The target was a single-stranded DNA-binding protein from Bacteroidota.

Target sequence: MSTSVKNRVQLEGNVGKNPEVKVFENNNKVANFTVATSEYKKNKAGEFITETTWHNISAWGKQAEIAEKTLVKGSRVSIDGKITNRTYTDKEGNKRYFTEIVANEVTLIAKKKKLRRNINFSHGSASSPRAPTPRHGEIY

Starting binder sequence: SMYSLEQLKAMLAAVKPVMEEVERRISRAGGSAELPGLMDAYTELYFERVDLREMIAEEEAAQ

Predicted complex (target, then binder):
Amino acid sequence: MSTSVKNRVQLEGNVGKNPEVKVFENNNKVANFTVATSEYKKNKAGEFITETTWHNISAWGKQAEIAEKTLVKGSRVSIDGKITNRTYTDKEGNKRYFTEIVANEVTLIAKKKKLRRNINFSHGSASSPRAPTPRHGEIY
Amino acid sequence: SMYSLEQLKAMLAAVKPVMEEVERRISRAGGSAELPGLMDAYTELYFERVDLREMIAEEEAAQ
Repeated sequence: MSTSVKNRVQLEGNVGKNPEVKVFENNNKVANFTVATSEYKKNKAGEFITETTWHNISAWGKQAEIAEKTLVKGSRVSIDGKITNRTYTDKEGNKRYFTEIVANEVTLIAKKKKLRRNINFSHGSASSPRAPTPRHGEIY
Repeated sequence: SMYSLEQLKAMLAAVKPVMEEVERRISRAGGSAELPGLMDAYTELYFERVDLREMIAEEEAAQ
């Protein structure tokens, strides 16, 4: 009896480059982009370090249209999708390993200065401190 | 890079014909059962091409 394995990933991070969009002759559409996620850890010496992981994202069809219309470099995004892992052997016989995410849902969470502006901060709401970002901005 | 510039360029050249064939088949698939696998293959080839281009650019800048 074969066992079905669920393949689901959920990510929240920042878009690295404006999505690249291609429209095929049969009107299929794909949007390709990257998302940076960051973790803050202490090393054995107690120093706070930032580890950033880059994720390759493809969205197709309706989700490609959403990405095209709502995402730019720096956008905060939530991705719900599946992981694909492939081994490609080039013509010289070298094996290469790739991990990509095919998005089932792309959701813009917040765009700091261009899209998100109507929250009334005079109410004094406190939010949890966010982990520090790298000195030169987010690593894409 | 673990690869020489010449190796990287050969890898990039090998992606091109495979990617072109996948693109052609996507355009012709018309809702076939083959389409989901073609979309996955396109995604993987797309990002392989991006990675190879970046590695080539880094290697050329180092020379």

All structures and effects on binding were computational predictions, not measurements.

The first mutant changed the binder's A to E at position 14 and M to R at position 39. A14, in helix 1, had no steady partner, while M39, in helix 2, rested against target W60. The predicted result was an improvement, and both replacements were carried forward. R39 stayed on W60, E14 formed a salt bridge with target K91, and a shift in pose brought binder Y3 against target D90, E92 and N94. The new charge pair may have helped, though neither replacement was tested alone.

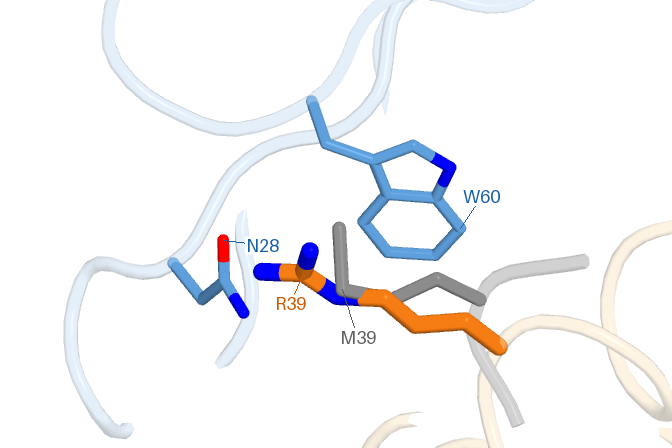
M to R at position 39, with the old side chain gray, the new one orange, and target N28 and W60 blue. Each close-up shows one of several predicted models, with close polar atoms joined by dashes; only those that persist from model to model count as bonds in the text.

Next came T to N at position 43 and D to I at position 51. T43 had touched target R86, while D51 hydrogen-bonded to target Y88 and paired with R96. With these replacements, the target was expected to find the binder a looser partner, and they were dropped. N43 hydrogen-bonded to target S58 and W60, but I51 merely leaned on Y88, and binder Y3 lost its contacts as the pose moved. Those lost polar interactions probably outweighed the gains.

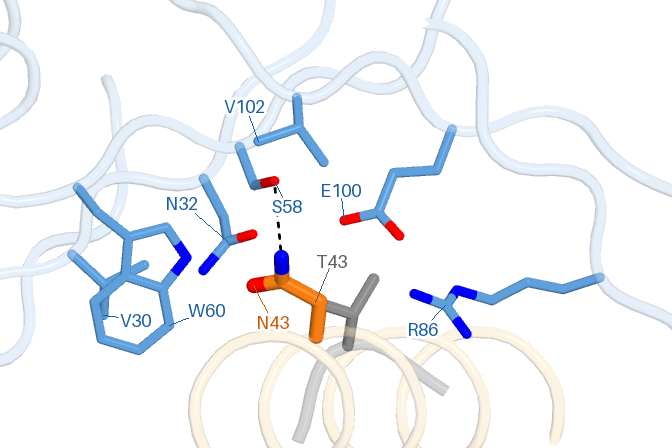
T to N at position 43, near target S58, W60, R86 and E100.

The third mutant combined M to E at position 11 with E to D at position 48, where the old residues lay against target K91 and Y88, respectively. Checked in silico, it looked like a major downgrade. E11 hydrogen-bonded to Y88, but D48 only grazed target R86. The shorter acid may have lacked the reach for Y88.

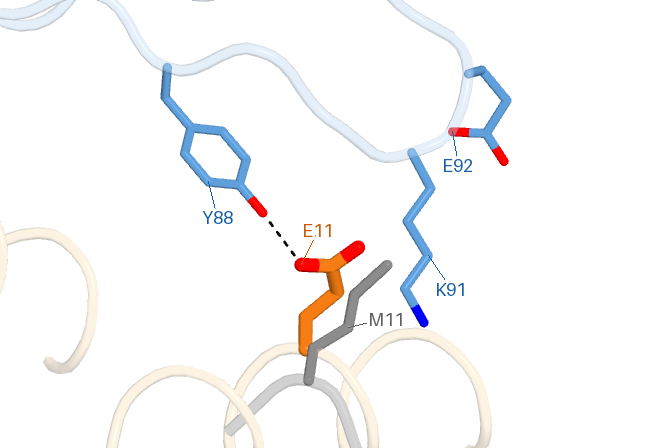
M to E at position 11, near target Y88, K91 and E92.

E to D at position 14 and R to W at position 39 altered the binder's partners for target K91 and W60. Of this mutant and the best design so far, the latter was by far the better predicted binder. The mutant could not be placed reliably, leaving no contacts to interpret. A shortened acid or a bulky ring beside W60 could have been responsible.

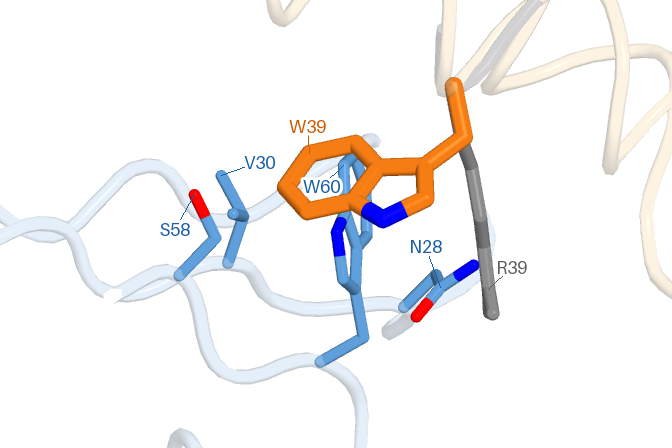
R to W at position 39, overlaid on the earlier pose near target N28, V30 and W60.

S to L at position 27 came with E to L at position 44. S27 had hydrogen-bonded to the backbone of target E25, and E44 had lain against target R86. In sum, the prediction was a severe setback, with no dependable pose. Leucine's side chain cannot form hydrogen bonds, which perhaps mattered beside E25.

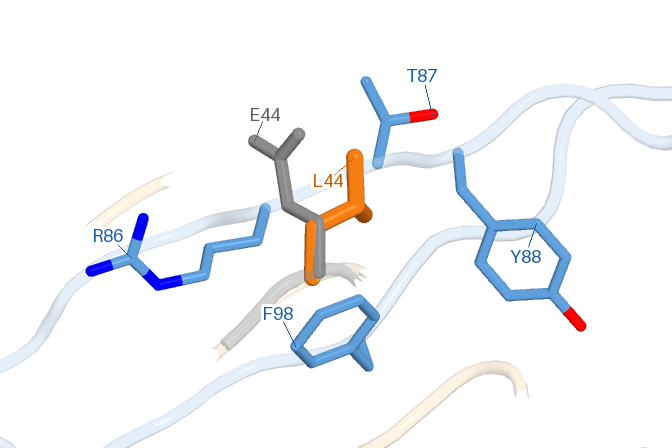
E to L at position 44, overlaid on the earlier pose near target R86, Y88 and F98.

Another mutant carried R to I at position 39 and Y to R at position 46. R39 had touched target W60, while Y46 hydrogen-bonded to target E20 and touched N32. Modelling left the binder an essentially unchanged partner, so neither was kept. I39 still met W60, and R46 bonded to N32 and paired with target E100. That salt bridge may have offset the lost hydrogen bonds of binder Y46 and Y3.

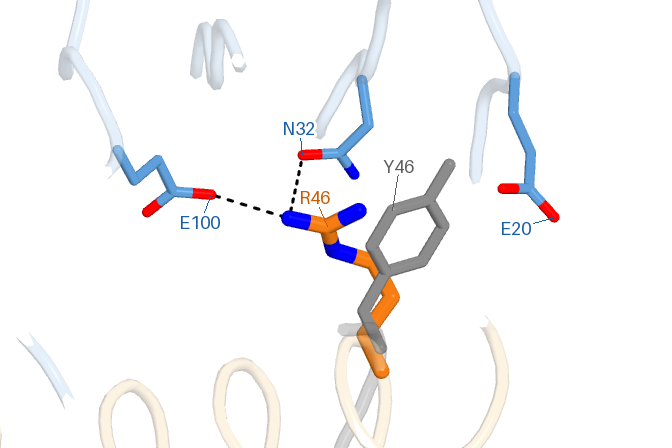
Y to R at position 46, near target E20, N32 and E100.

E to L at position 23 was paired with Y to F at position 42. E23 had formed a salt bridge with target K22 and touched F24, while Y42 nestled among target F24, V30 and W60. On computation, this looked like a steep downgrade. No trustworthy pose emerged. Both replacements removed polar groups, and a purely hydrophobic residue may have been a poor neighbor for K22.

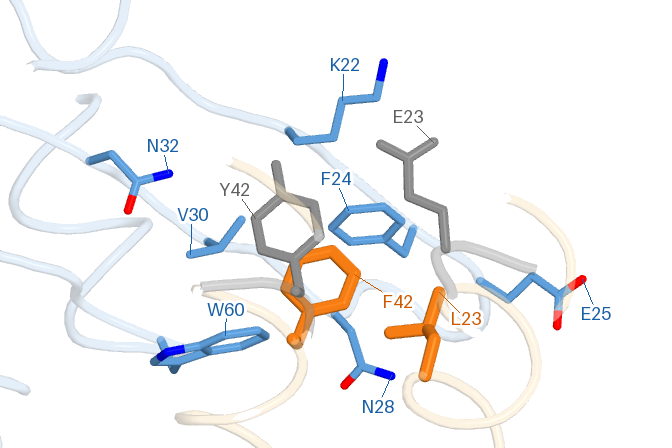
Y to F at position 42 and E to L at position 23, near target K22, F24, V30 and W60.

The eighth mutant introduced I to M at position 26, which touched target F24, and D to V at position 51, which engaged target Y88 and R96. Between it and the best design so far, the prediction strongly preferred the existing design. The mutant's placement was uncertain, but this second loss involving a hydrophobic residue at position 51 suggested that the site favored polarity.

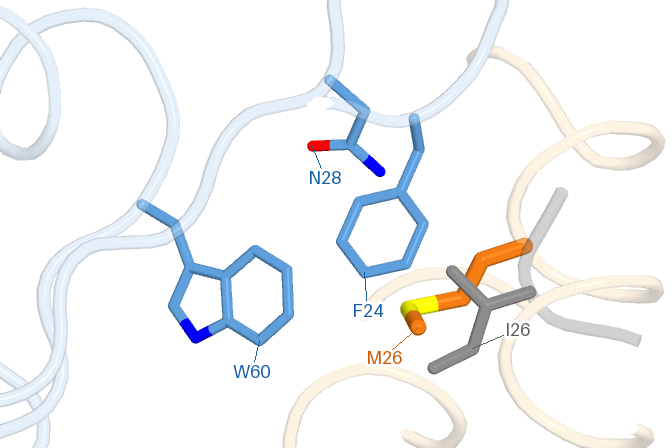
I to M at position 26, near target F24, N28 and W60.

R to Y at position 39 and T to D at position 43 changed residues lying against target W60 and R86. The computed verdict was a large setback, without a credible pose. Position 39 may have accommodated rings poorly, or D43 may have been repelled by nearby target E100.

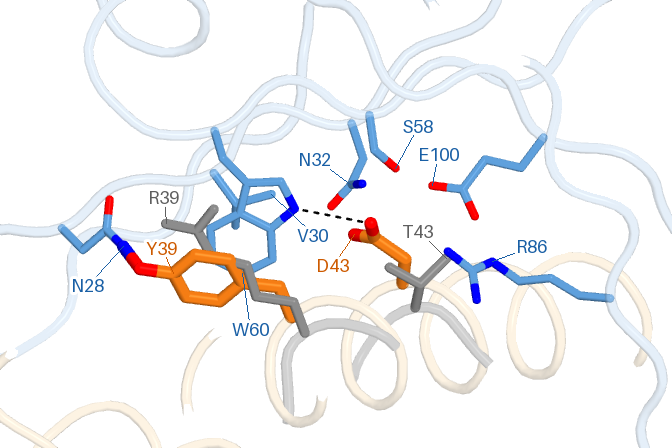
T to D at position 43 and R to Y at position 39, near target S58, W60, R86 and E100.

Then came E to M at position 44 and F to W at position 47. E44 had touched target R86, and F47 had sat on target N56, F98 and E100. Built into the binder, these were predicted to make it a tighter partner, and both were kept. In a shifted pose, M44 lay along R86 with a backbone hydrogen bond. W47 spread across target N32, F33, T34, N56, I57 and E100 and hydrogen-bonded to S58. Its broader ring, which carries a hydrogen bond donor, plausibly suited these partly polar strands, although M44 may have shared the credit.

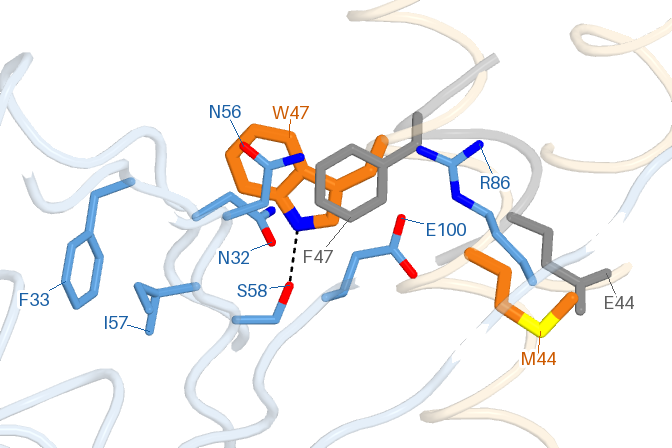
F to W at position 47 and E to M at position 44, near target N32, N56, S58, R86 and E100.

On that new background, G to N at position 30 accompanied L to S at position 52. G30, in the binder's loop, had only brushed target N26, and L52 had no lasting contact. The in silico check indicated a downgrade. N30 settled against N26 and S52 remained unengaged, so the contacts did not explain the loss.

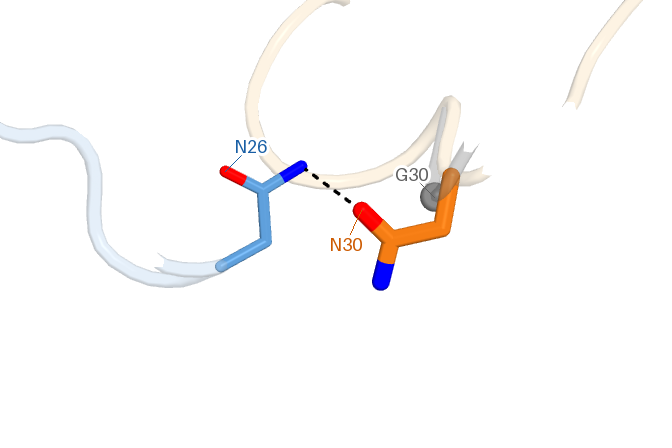
G to N at position 30 beside target N26, with the old binder overlaid on the new pose.

The twelfth mutant changed A to D at position 41 and T to N at position 43. A41 had no steady partner, while T43 by now touched target S58 and E100 and hydrogen-bonded to W60. Against the best design so far, the mutant was the better predicted binder, and it took over. The pose shifted, D41 paired with target R86, and N43 hydrogen-bonded to S58, W60 and E100. An amide both donates and accepts hydrogen bonds, which likely suited this site. The earlier loss with N43 therefore probably reflected its companion, I51, or the different background.

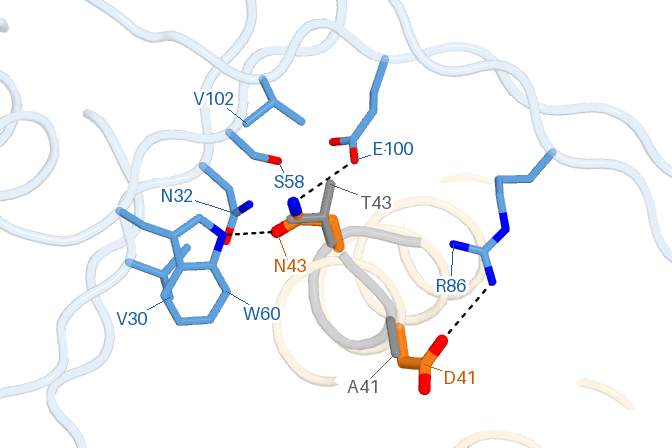
T to N at position 43 and A to D at position 41, near target S58, W60, R86 and E100.

E to D at position 23 and I to V at position 26 shortened two side chains in helix 1. E23 had engaged target K22 and F24, and I26 had touched target F24, N28 and W60. The prediction amounted to a neutral change, which was not adopted. D23 kept the K22 salt bridge and V26 still reached F24, which apparently sufficed.

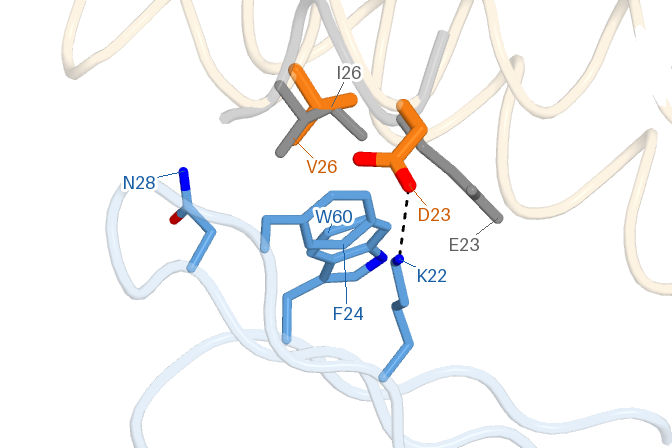
I to V at position 26 and E to D at position 23, near target K22, F24, N28 and W60.

M to Q at position 44 was tried with W to F at position 47. M44 had rested on target R86 and F98, and W47 had covered the strands around target N56. The target was expected to hold this mutant about as tightly, so M44 and W47 stayed. Q44 hydrogen-bonded to R86, while F47 retained much of the packing. The new bond may have compensated for those tryptophan had made.

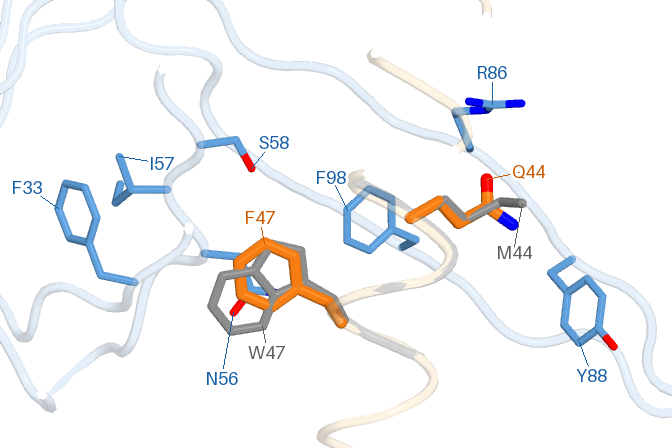
W to F at position 47 and M to Q at position 44 near target N56, I57, R86 and F98, with the old binder overlaid on the new pose.

I to N at position 26 and D to Y at position 41 replaced residues that met target F24, N28 and W60, and target R86, respectively. In silico, this looked like a sharp downgrade. Binder N26 kept F24 but lost N28 and W60, and Y41 found no stable partner. Losing the salt bridge, or placing a polar group against an aromatic patch, could have been costly.

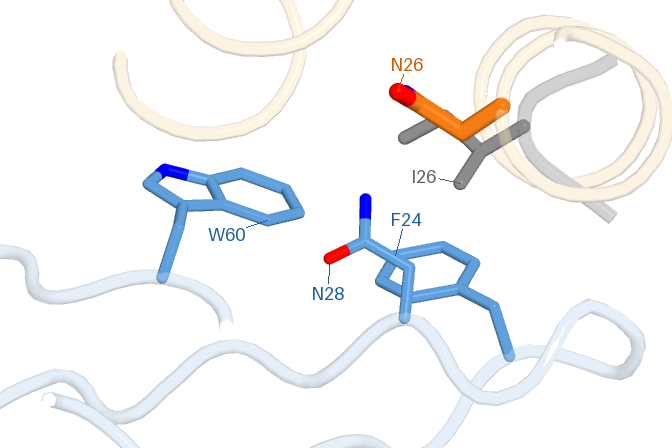
I to N at position 26, near target F24, N28 and W60.

E to T at position 23 was combined with Y to F at position 42. E23 had paired with target K22, and Y42 had contacted target F24, V30 and W60. Neither the mutant nor the best design so far was predicted to bind better, so nothing changed. T23 touched K22 and F24, and F42 preserved the ring's contacts while adding K22. The salt bridge and tyrosine hydroxyl thus seemed dispensable, casting suspicion on L23 in the earlier pairing, albeit on another background.

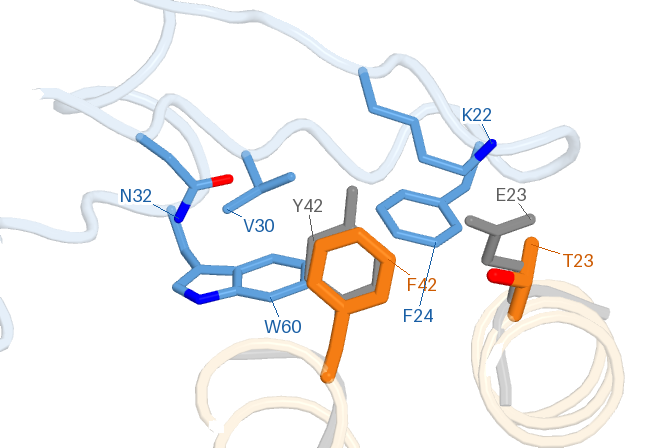
Y to F at position 42 and E to T at position 23, near target K22, F24, V30 and W60.

R to Q at position 39 was joined by W to T at position 47. R39 had bonded to target N28 and touched W60, while W47 combined broad packing with bonds to target S58 and E100. The modelled outcome was a heavy setback. Q39 kept only W60, and T47 reached only target F98. Threonine was probably too small to replace a ring, though Q39 may have contributed.

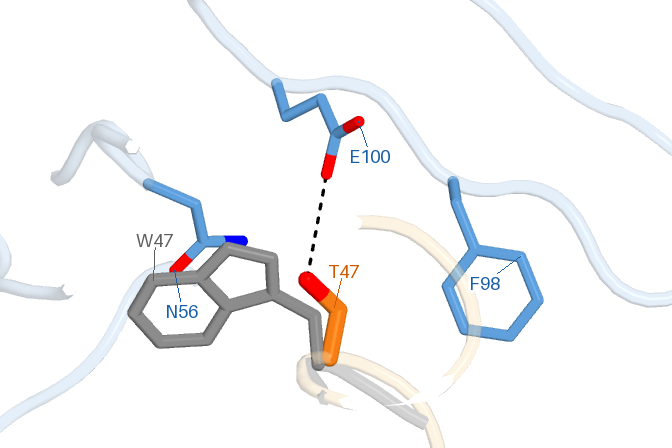
W to T at position 47 near target N56, F98 and E100, with the old binder overlaid on the new pose.

The best design overall was the twelfth mutant, carrying E14, R39, D41, N43, M44 and W47. Its interface was confidently modelled, and it was predicted to bind far better than the start.

Final binder sequence: SMYSLEQLKAMLAEVKPVMEEVERRISRAGGSAELPGLRDDYNMLYWERVDLREMIAEEEAAQ

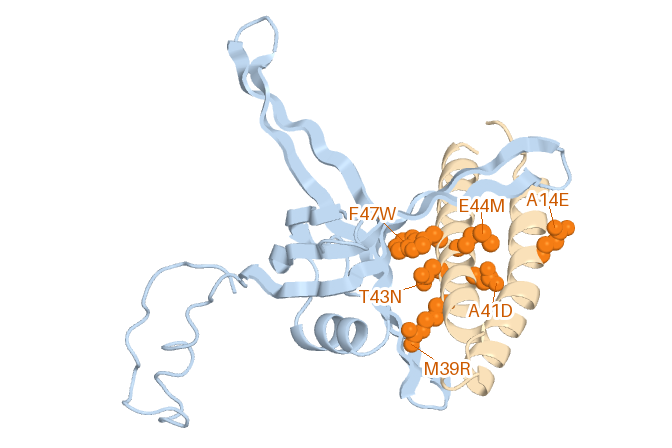
The final complex, with the target pale blue, the binder pale orange and the replaced side chains as orange spheres.

With the caveat that replacements always came in pairs, the predictions favored a binder whose helix 2 laid aromatic rings on the target's strands: Y or F at position 42 against target F24, V30 and W60, and W or F at position 47 near target N56. Around them, they favored a branched hydrophobic residue at binder position 26, an amide at 43, a polar residue at 23, M or Q at 44, and acids at 14, 41 and 51 facing target K91, R86 and R96. They disfavored designs with a small residue at 47, rings at 39, an acid at 43, shortened acids at 14 or 48, leucine at 23 or 27, or hydrophobic residues at 51.